# Side-chain changes in a minibinder against an OmpA-like domain

The target was a bacterial OmpA-like domain-containing protein.

Target sequence: MDEGGKWTLKADFLFDFDKAVLNPQYYPMLDNVATVISQNPDLDVEIIGHTDSIGTPEYNSGLSVRRAQAVKTYLTNKGIAASRLSVKGMGESAPIASNTTREGRAKNRRVELNPIWR

Starting binder sequence: SEEDLEEARELVRGIREAAKTDPEAMKEYFRRLLELVERNPDGERELLRDLAEAQMEAEKAGNPNIIRQILRAMSSSSKQMLTQFMSILLEAEQ

Modelled complex:
């Protein structure tokens, strides 16, 4: 388990159910992320989408990529060079909590921002 | 240092009290808090939590540019501290 340095965004806050369109209510939180990236030219960020286990692995893989891409698109619109942002979707394959409970599935529905200092 | 930690708690309380009524005093308290963080570059988790709380109170009071002041005060030698600060701040905002 990697304990030190990923920034976790709850998908239930960022997106409506089964969607990959960012909820504008949470733009200020992403603006703070954009500020950090802008102020630190040695910082690249890997954006990793995750789902719970509900649905097919194929569907969840696609959804996770689309959600990570939506975050990247927002950050590039704030002026972050696209070359500093990478996107990956893990679908349901990397849970951090049990998929057998409602609370665990909620934790698994997330976008992780992995800061990579060069 | 323990003196720095005690001063930081006083500054956070001052920010909370000033957030609604005295934005100029709040800015001065933030400036002083940033100096304490700079003096403790190894990144004490207590100071980072105090800073994140102060940031959130300032945002509630309508002072949206405080994060830029915090980030300018941090140096590249503080990358680990900045990474921890962002984790704490984002967790608190959600």
């Amino acid at each position: 388990m990697d304990e030190g340095g990923k920034w976790t965004l709850k998908a239930d806050f960022l997106f409506d159910f089964d969607k990959a369109v960012l909820n504008p209510q949470y733009y200020p939180m992403l603006d703070n992320v954009a500020t950090v990236i802008s102020q630190n030219p040695d910082l690249d960020v890997e954006i990793i989408g995750h789902t719970d286990s509900i649905g097919t692995p194929e569907y969840n893989s696609g959804l996770s990529v689309r959600r990570a891409q939506a975050v990247k698109t927002y950050l590039t619109n704030k002026g972050i060079a696209a070359s500093r942002l990478s996107v990956k979707g893990m679908g349901e394959s990397a849970p951090i909590a049990s998929n057998t409970t409602r609370e665990g599935r909620a934790k698994n529905r997330r976008v992780e921002l992995n800061p990579i200092w060069r | 240092s323990e003196e720095d930690l005690e001063e930081a708690r006083e500054l956070v309380r001052g920010i909370r009290e000033a957030a609604k009524t005295d934005p100029e005093a709040m800015k001065e308290y933030f400036r002083r808090l940033l100096e304490l963080v700079e003096r403790n570059p190894d990144g004490e988790r207590e100071l980072l939590r105090d800073l994140a709380e102060a940031q959130m109170e300032a945002e509630k009071a309508g002072n949206p540019n405080i994060i830029r002041q915090i980030l300018r005060a941090m140096s590249s030698s503080s990358k680990q501290m900045l990474t921890q600060f962002m984790s704490i701040l984002l967790e608190a905002e959600q």

All structures and outcomes here were computed predictions, and none was measured in an assay.

Trial 1. With Q84R swapped in, the binder was predicted to be stronger than the starting design. Position 84 lay in the binder's fifth helix, and neither glutamine nor arginine kept a steady contact with the target there. The differences appeared elsewhere: binder Q55 and S75 gained hydrogen bonds to target N32 and Q39, respectively, and binder L71 exchanged its contact with target V36 for one with N32. Any benefit from the arginine was therefore probably indirect. The variant became the current lead.

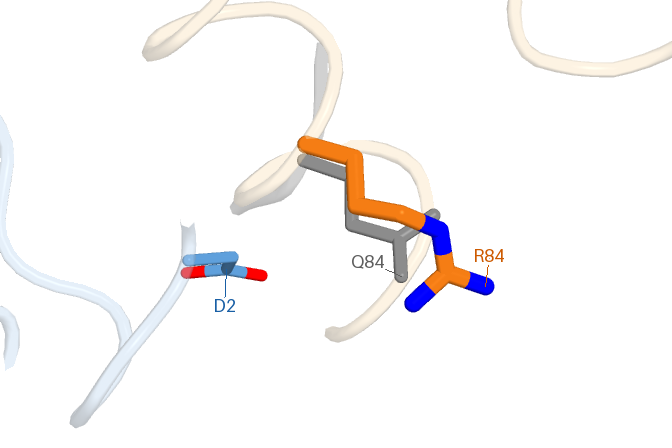
Binder change Q84R with target D2, showing the old side chain in gray, the new one in orange and the target residue in blue. Throughout, dashed lines are the polar contacts of just the one model drawn; the description keeps to bonds found in a majority of the models.

Trial 2. The L90I variant was expected to bind about as well as the current lead. Binder L90, in the fifth helix, sat against a hydrophobic patch formed by target W7, L9, M29 and V33. Isoleucine kept these contacts except for V33, suggesting that the patch could accept a differently branched side chain of the same size and character. The hydrogen bonds from binder Q55 to target N32 and from binder S75 to target Q39 also disappeared, at no evident cost. The change was not carried forward.

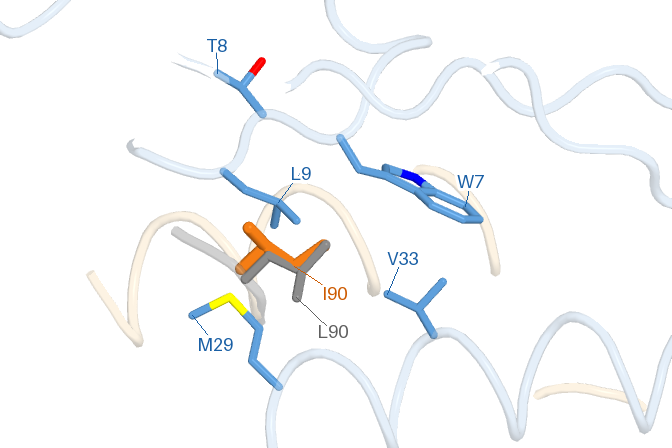
Binder change L90I with target W7, T8, L9, M29 and V33.

Trial 3. R72K and L89G together left the predicted hold on the target far looser than that of the current lead. In the binder's fourth helix, R72 only grazed target Q39, and lysine made similarly faint contact with T35 and Q39. In the fifth helix, binder L89 had rested against target N32, a contact that glycine could not supply. Glycine also tends to destabilize helices, which made L89G the likelier cause, although neither change was tested alone. Both were discarded.

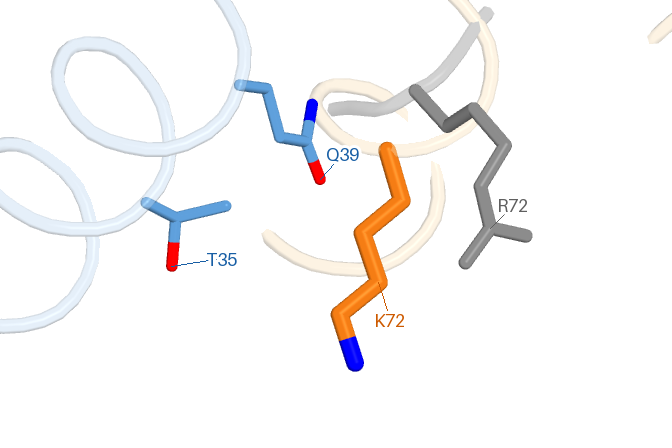
Binder change R72K with target T35 and Q39.

Trial 4. Swapping in E59I and S75N gave a weaker predicted binder than the current lead. Binder E59, in the third helix, had formed a hydrogen bond with target N32, which the nonpolar side chain of isoleucine could not replace. Binder S75, in a loop, had hydrogen-bonded to target Q39 and N40, whereas asparagine made no lasting contact despite being polar. The loss of polar links at both sites plausibly explained the decline, but their shares could not be separated. The current lead was retained.

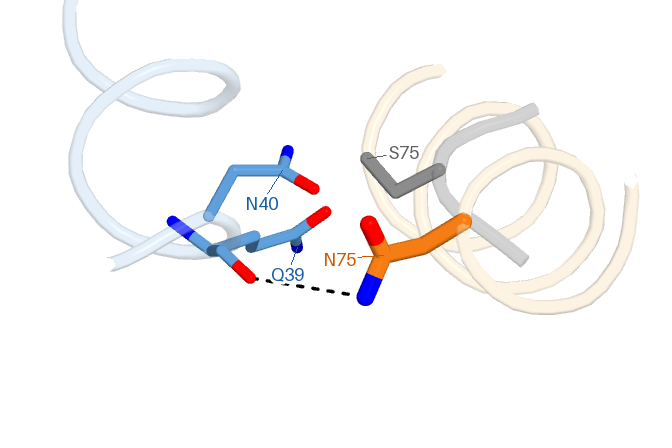
Binder change S75N with target Q39 and N40.

Trial 5. The K79W variant was expected to bind less tightly than the current lead. Binder K79, in the fifth helix, lay along target W117 and formed a salt bridge with target D42. Lysine suited this arrangement because it carries a hydrocarbon stem with a positive charge at the tip. Tryptophan preserved the contact with W117 but lost the salt bridge, and no other contacts shifted. The charge pair thus appeared to be worth more than added aromatic surface, and K79 was kept.

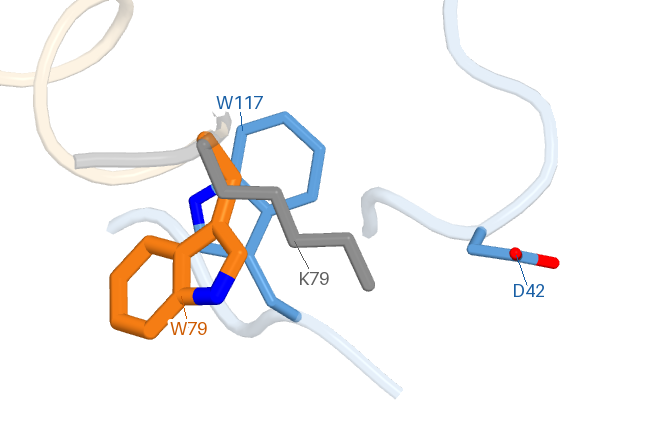
Binder change K79W with target D42 and W117.

Trial 6. R45F with L82I loosened the modelled hold on the target relative to the current lead. Position 45, in the binder's third helix, had no stable target contact with either side chain. Binder L82, in the fifth helix, spanned target V36 and W117, but isoleucine reached only W117. Hydrogen bonds from binder Q55 and E59 to target N32, and from binder S75 to target Q39, were also lost. Branching closer to the backbone may have made isoleucine a poorer fit, though R45F could also have contributed. Neither change was adopted.

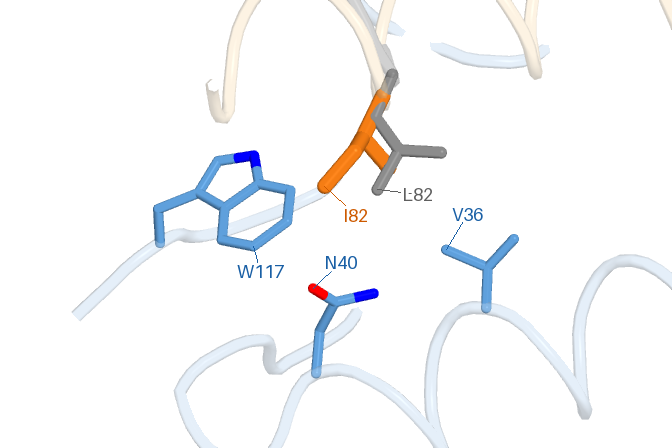
Binder change L82I with target V36, N40 and W117.

Trial 7. With Q55Y and S75Q swapped in, the design was predicted to bind much like the current lead. Tyrosine at position 55, in the binder's third helix, kept a hydrogen bond to target N32 and added packing against it. Glutamine at binder loop position 75 bonded to the backbone of target Q39 and both bonded to and leaned against N40. Unlike the shorter asparagine in trial 4, it maintained the link to these residues. The extra packing brought no net gain, and the current lead stood.

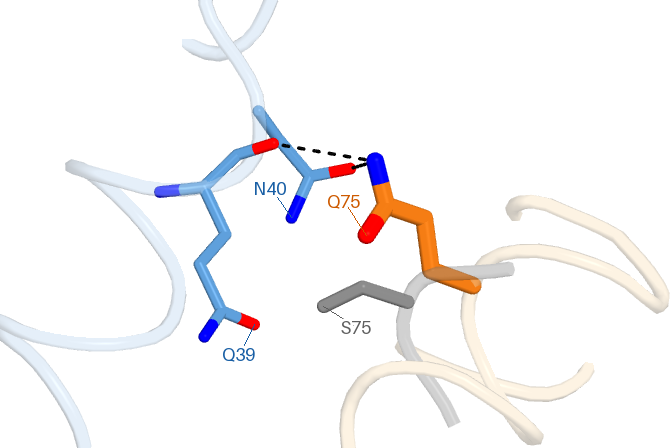
Binder change S75Q with target Q39 and N40.

Trial 8. The variant carrying L89E and E91I was expected to bind far less tightly than the current lead. Both positions lay in the binder's fifth helix, where L89 had touched target N32 and E91 had no regular partner on the target. The variant could not be placed on the target with confidence, so its contacts were unknown. A negative charge beside the hydrophobic part of the interface may have been unfavorable. As in trial 3, a large drop accompanied the removal of L89, but a second change again prevented a firm attribution. The pair was dropped.

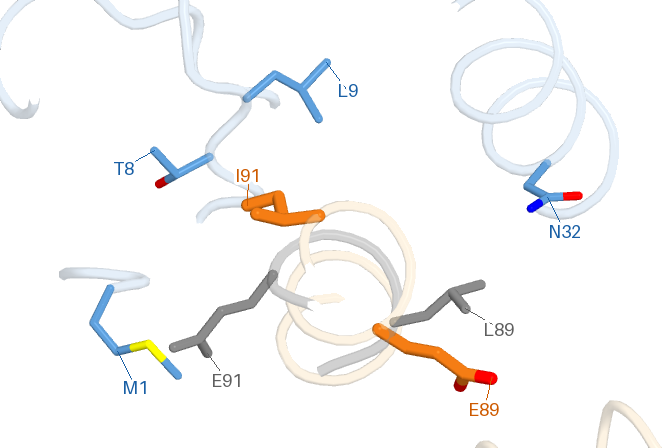
Binder changes L89E and E91I with target M1, T8, L9 and N32.

Trial 9. R45M and E91L left the predicted grip on the target looser than that of the current lead. Neither binder position, in the third and fifth helices respectively, engaged the target steadily before or after. The bonds from binder Q55 to target N32 and from binder S75 to target Q39 vanished, but trial 2 had tolerated those same losses, so the contacts did not explain the result. Replacing charged residues with hydrophobic ones may have affected the binder's own helices. Neither change was kept.

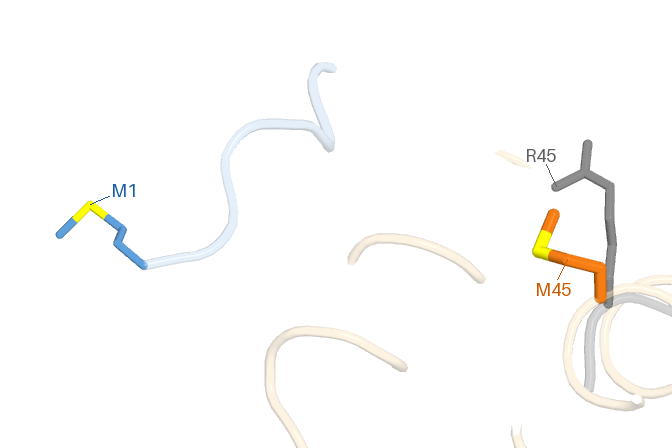
Binder change R45M with target M1.

Trial 10. Introducing M86F produced a weaker predicted binder than the current lead. Binder M86, in the fifth helix, nestled among target W7, N32, V33 and V36, and phenylalanine touched the same residues. Around it, however, binder L90 lost contact with target V33 and binder S75 lost its bond to target Q39, while binder R68 and L71 gained contacts with target Q39 and V36, respectively. The rigid ring may have fitted this site less well than flexible methionine and shifted its neighbors. M86 was retained.

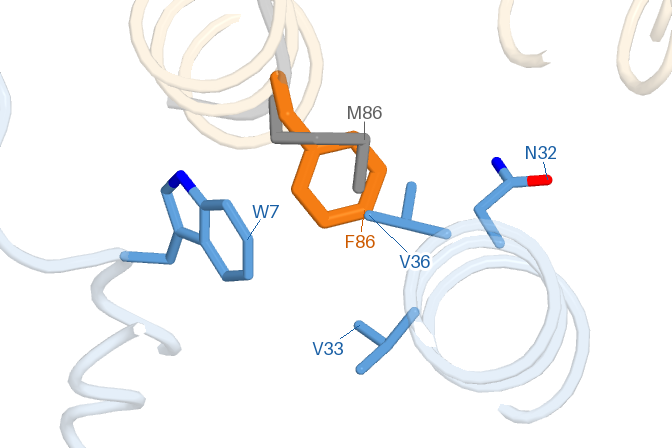
Binder change M86F with target W7, N32, V33 and V36.

Trial 11. The E93T variant was expected to bind less tightly than the current lead. Binder E93, near the end of the fifth helix, lay against target M29 and hydrogen-bonded to target N32. Threonine merely brushed M29 and made no such bond. Binder Q55 and E59 lost their bonds to target N32 as well. Threonine was probably too short to serve both partners, and its lower preference for helices may have added to the cost. The change was set aside.

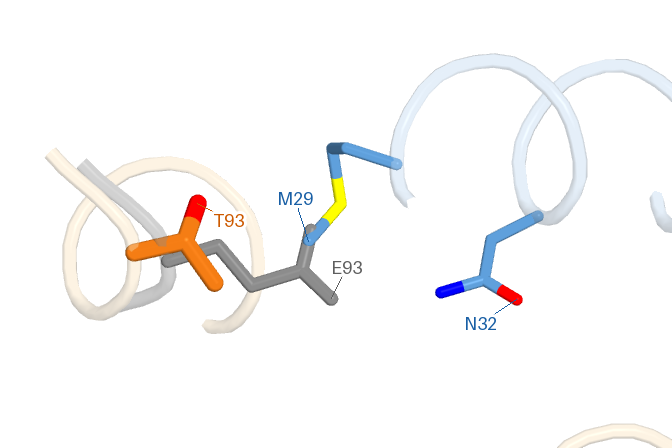
Binder change E93T with target M29 and N32.

Trial 12. Q94R made the computed hold on the target far looser than that of the current lead. Q94, the binder's last residue, lay just beyond the fifth helix. It hydrogen-bonded to the backbone of target T8 and K10 and fitted against target L9, K10, F13 and M29. Arginine lost the backbone bonds, kept packing only with K10 and F13, and brought its positive charge close to that of K10. Both the lost anchoring and charge repulsion could have contributed. Q94 stayed in place.

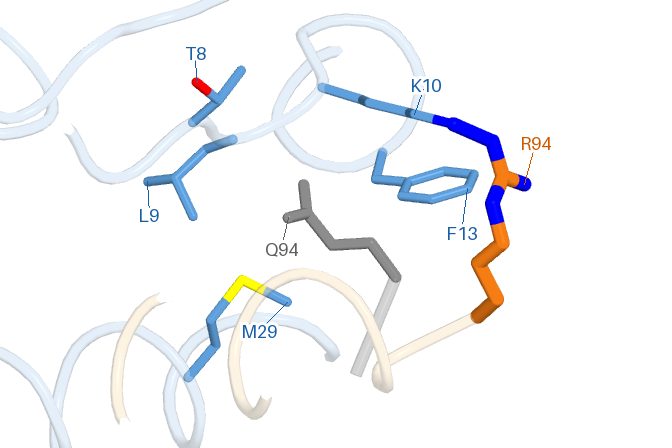
Binder change Q94R with target T8, L9, K10, F13 and M29.

Trial 13. With K79R and L90K swapped in, the binder was predicted to be far weaker than the current lead. No reliable bound arrangement emerged for these two changes in the fifth helix. Arginine preserved the positive charge with which binder K79 had paired with target D42 beside W117. Lysine at binder position 90, by contrast, put a charge where leucine had covered target W7, L9, M29 and V33. The cost of burying that charge was the more plausible explanation, although the changes were not separated. Both were rejected.

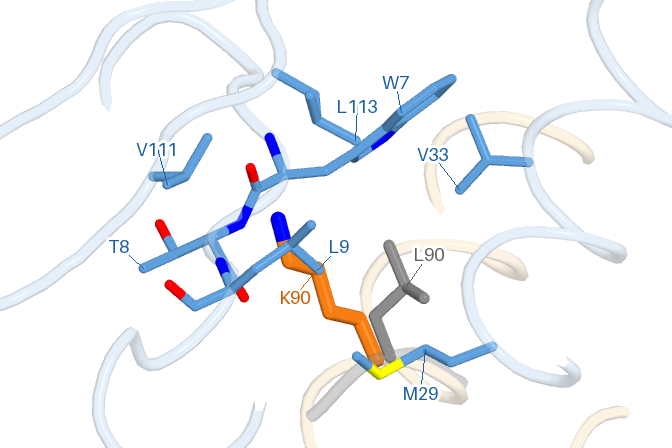
Binder change L90K, with the variant overlaid on the earlier design's pose, and target W7, T8, L9, M29, V33, V111 and L113.

Trial 14. The Q94D variant was expected to bind far less tightly than the current lead. Aspartate at the binder's terminus formed a salt bridge with target K10, but gave up glutamine's bonds to the backbone of target T8 and K10 and all of its packing. As with Q94R, binder Q55 and E59 also lost their bonds to target N32. Because both charges fared badly, repulsion alone could not account for this position. Glutamine's reach and neutral amide, which can both donate and accept hydrogen bonds, seemed to matter most, and it was kept.

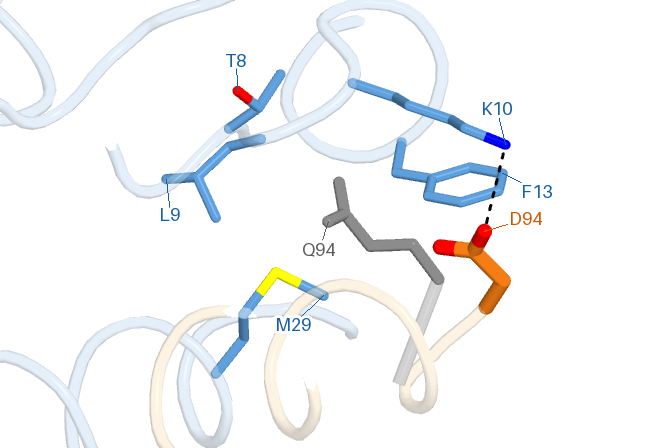
Binder change Q94D with target T8, L9, K10, F13 and M29.

Trial 15. E57I and R72A together tightened the predicted hold on the target relative to the current lead. Position 57, in the binder's third helix, had no persistent target contact as either residue. In the fourth helix, binder R72 had only skimmed target Q39, whereas A72 formed a backbone hydrogen bond with it, as did binder R68. Binder L71 moved from target N32 to V36, and the bonds from binder Q55 to target N32 and binder S75 to target Q39 lapsed. The small alanine may have let the helix settle against Q39, but a contribution from E57I could not be excluded. Both changes entered the current lead.

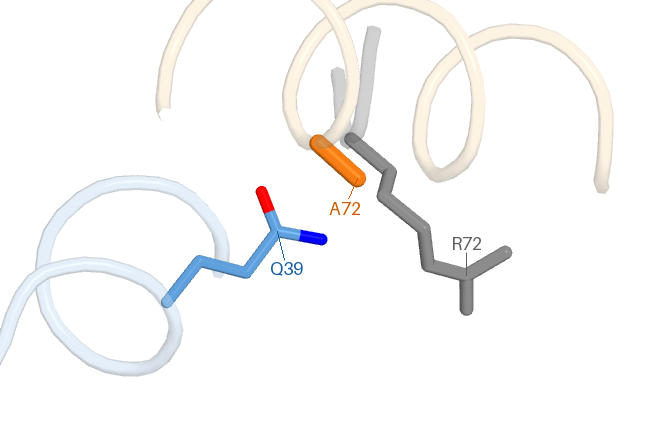
Binder change R72A with target Q39.

Trial 16. Swapping in R68Y gave a stronger predicted binder than the current lead. Binder R68, in the fourth helix, had offered only its backbone hydrogen bond with target Q39. Tyrosine retained that bond, lay across target N32, T35 and V36, and hydrogen-bonded to N32. Binder Q55 and L89 also regained contact with target N32, while binder L71 withdrew from target T35 and V36 and binder A72 lost its bond to target Q39. The ring appeared to take over the surface that L71 had covered, with a hydroxyl group suited to its polar edge. The change was carried forward.

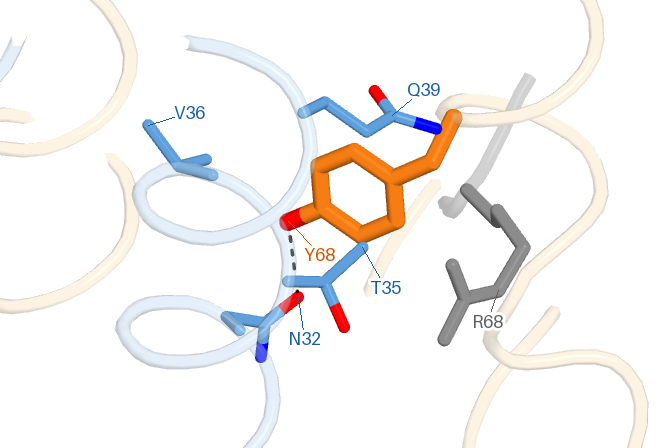
Binder change R68Y with target N32, T35, V36 and Q39.

The best design overall came from trial 16 and carried E57I, R68Y, R72A and Q84R. It was predicted to bind far more strongly than the starting design, and its interface was modelled with confidence.

Final binder sequence: SEEDLEEARELVRGIREAAKTDPEAMKEYFRRLLELVERNPDGERELLRDLAEAQMIAEKAGNPNIIYQILAAMSSSSKQMLTRFMSILLEAEQ

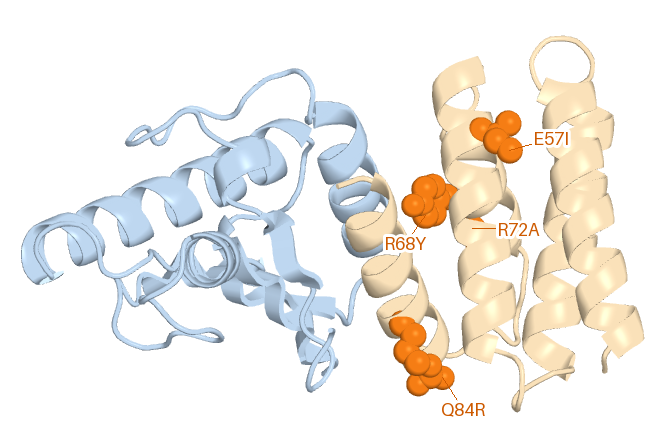
The whole final complex, with the target in pale blue, the binder in pale orange and side chains differing from the start as orange spheres.

Taken together, the predictions favored a binder whose fifth helix covered target W7, L9, M29, V33, V36 and W117 with aliphatic side chains: leucine at binder position 82, flexible methionine at 86, and leucine or isoleucine at 90. Polar anchors flanked this core. Binder K79 supplied a positive charge for target D42, binder T83 hydrogen-bonded with target W7 and W117, and binder Q94 presented a neutral amide to the backbone of target T8 and K10. Along the target helix bearing N32 and Q39, the predictions favored tyrosine at binder position 68 and the longer glutamate over threonine at 93. Evidence from paired changes also supported E59, L89 and a small residue at 72.

The predictions argued against either charge at binder position 94 and against the aromatic replacements tried at 79 and 86. With less certainty, they disfavored a charge at 89 or 90, glycine at 89, and hydrophobic residues at 45 or 91. A new salt bridge or extra packing did not help when it displaced a side chain that already matched the target in both shape and polarity.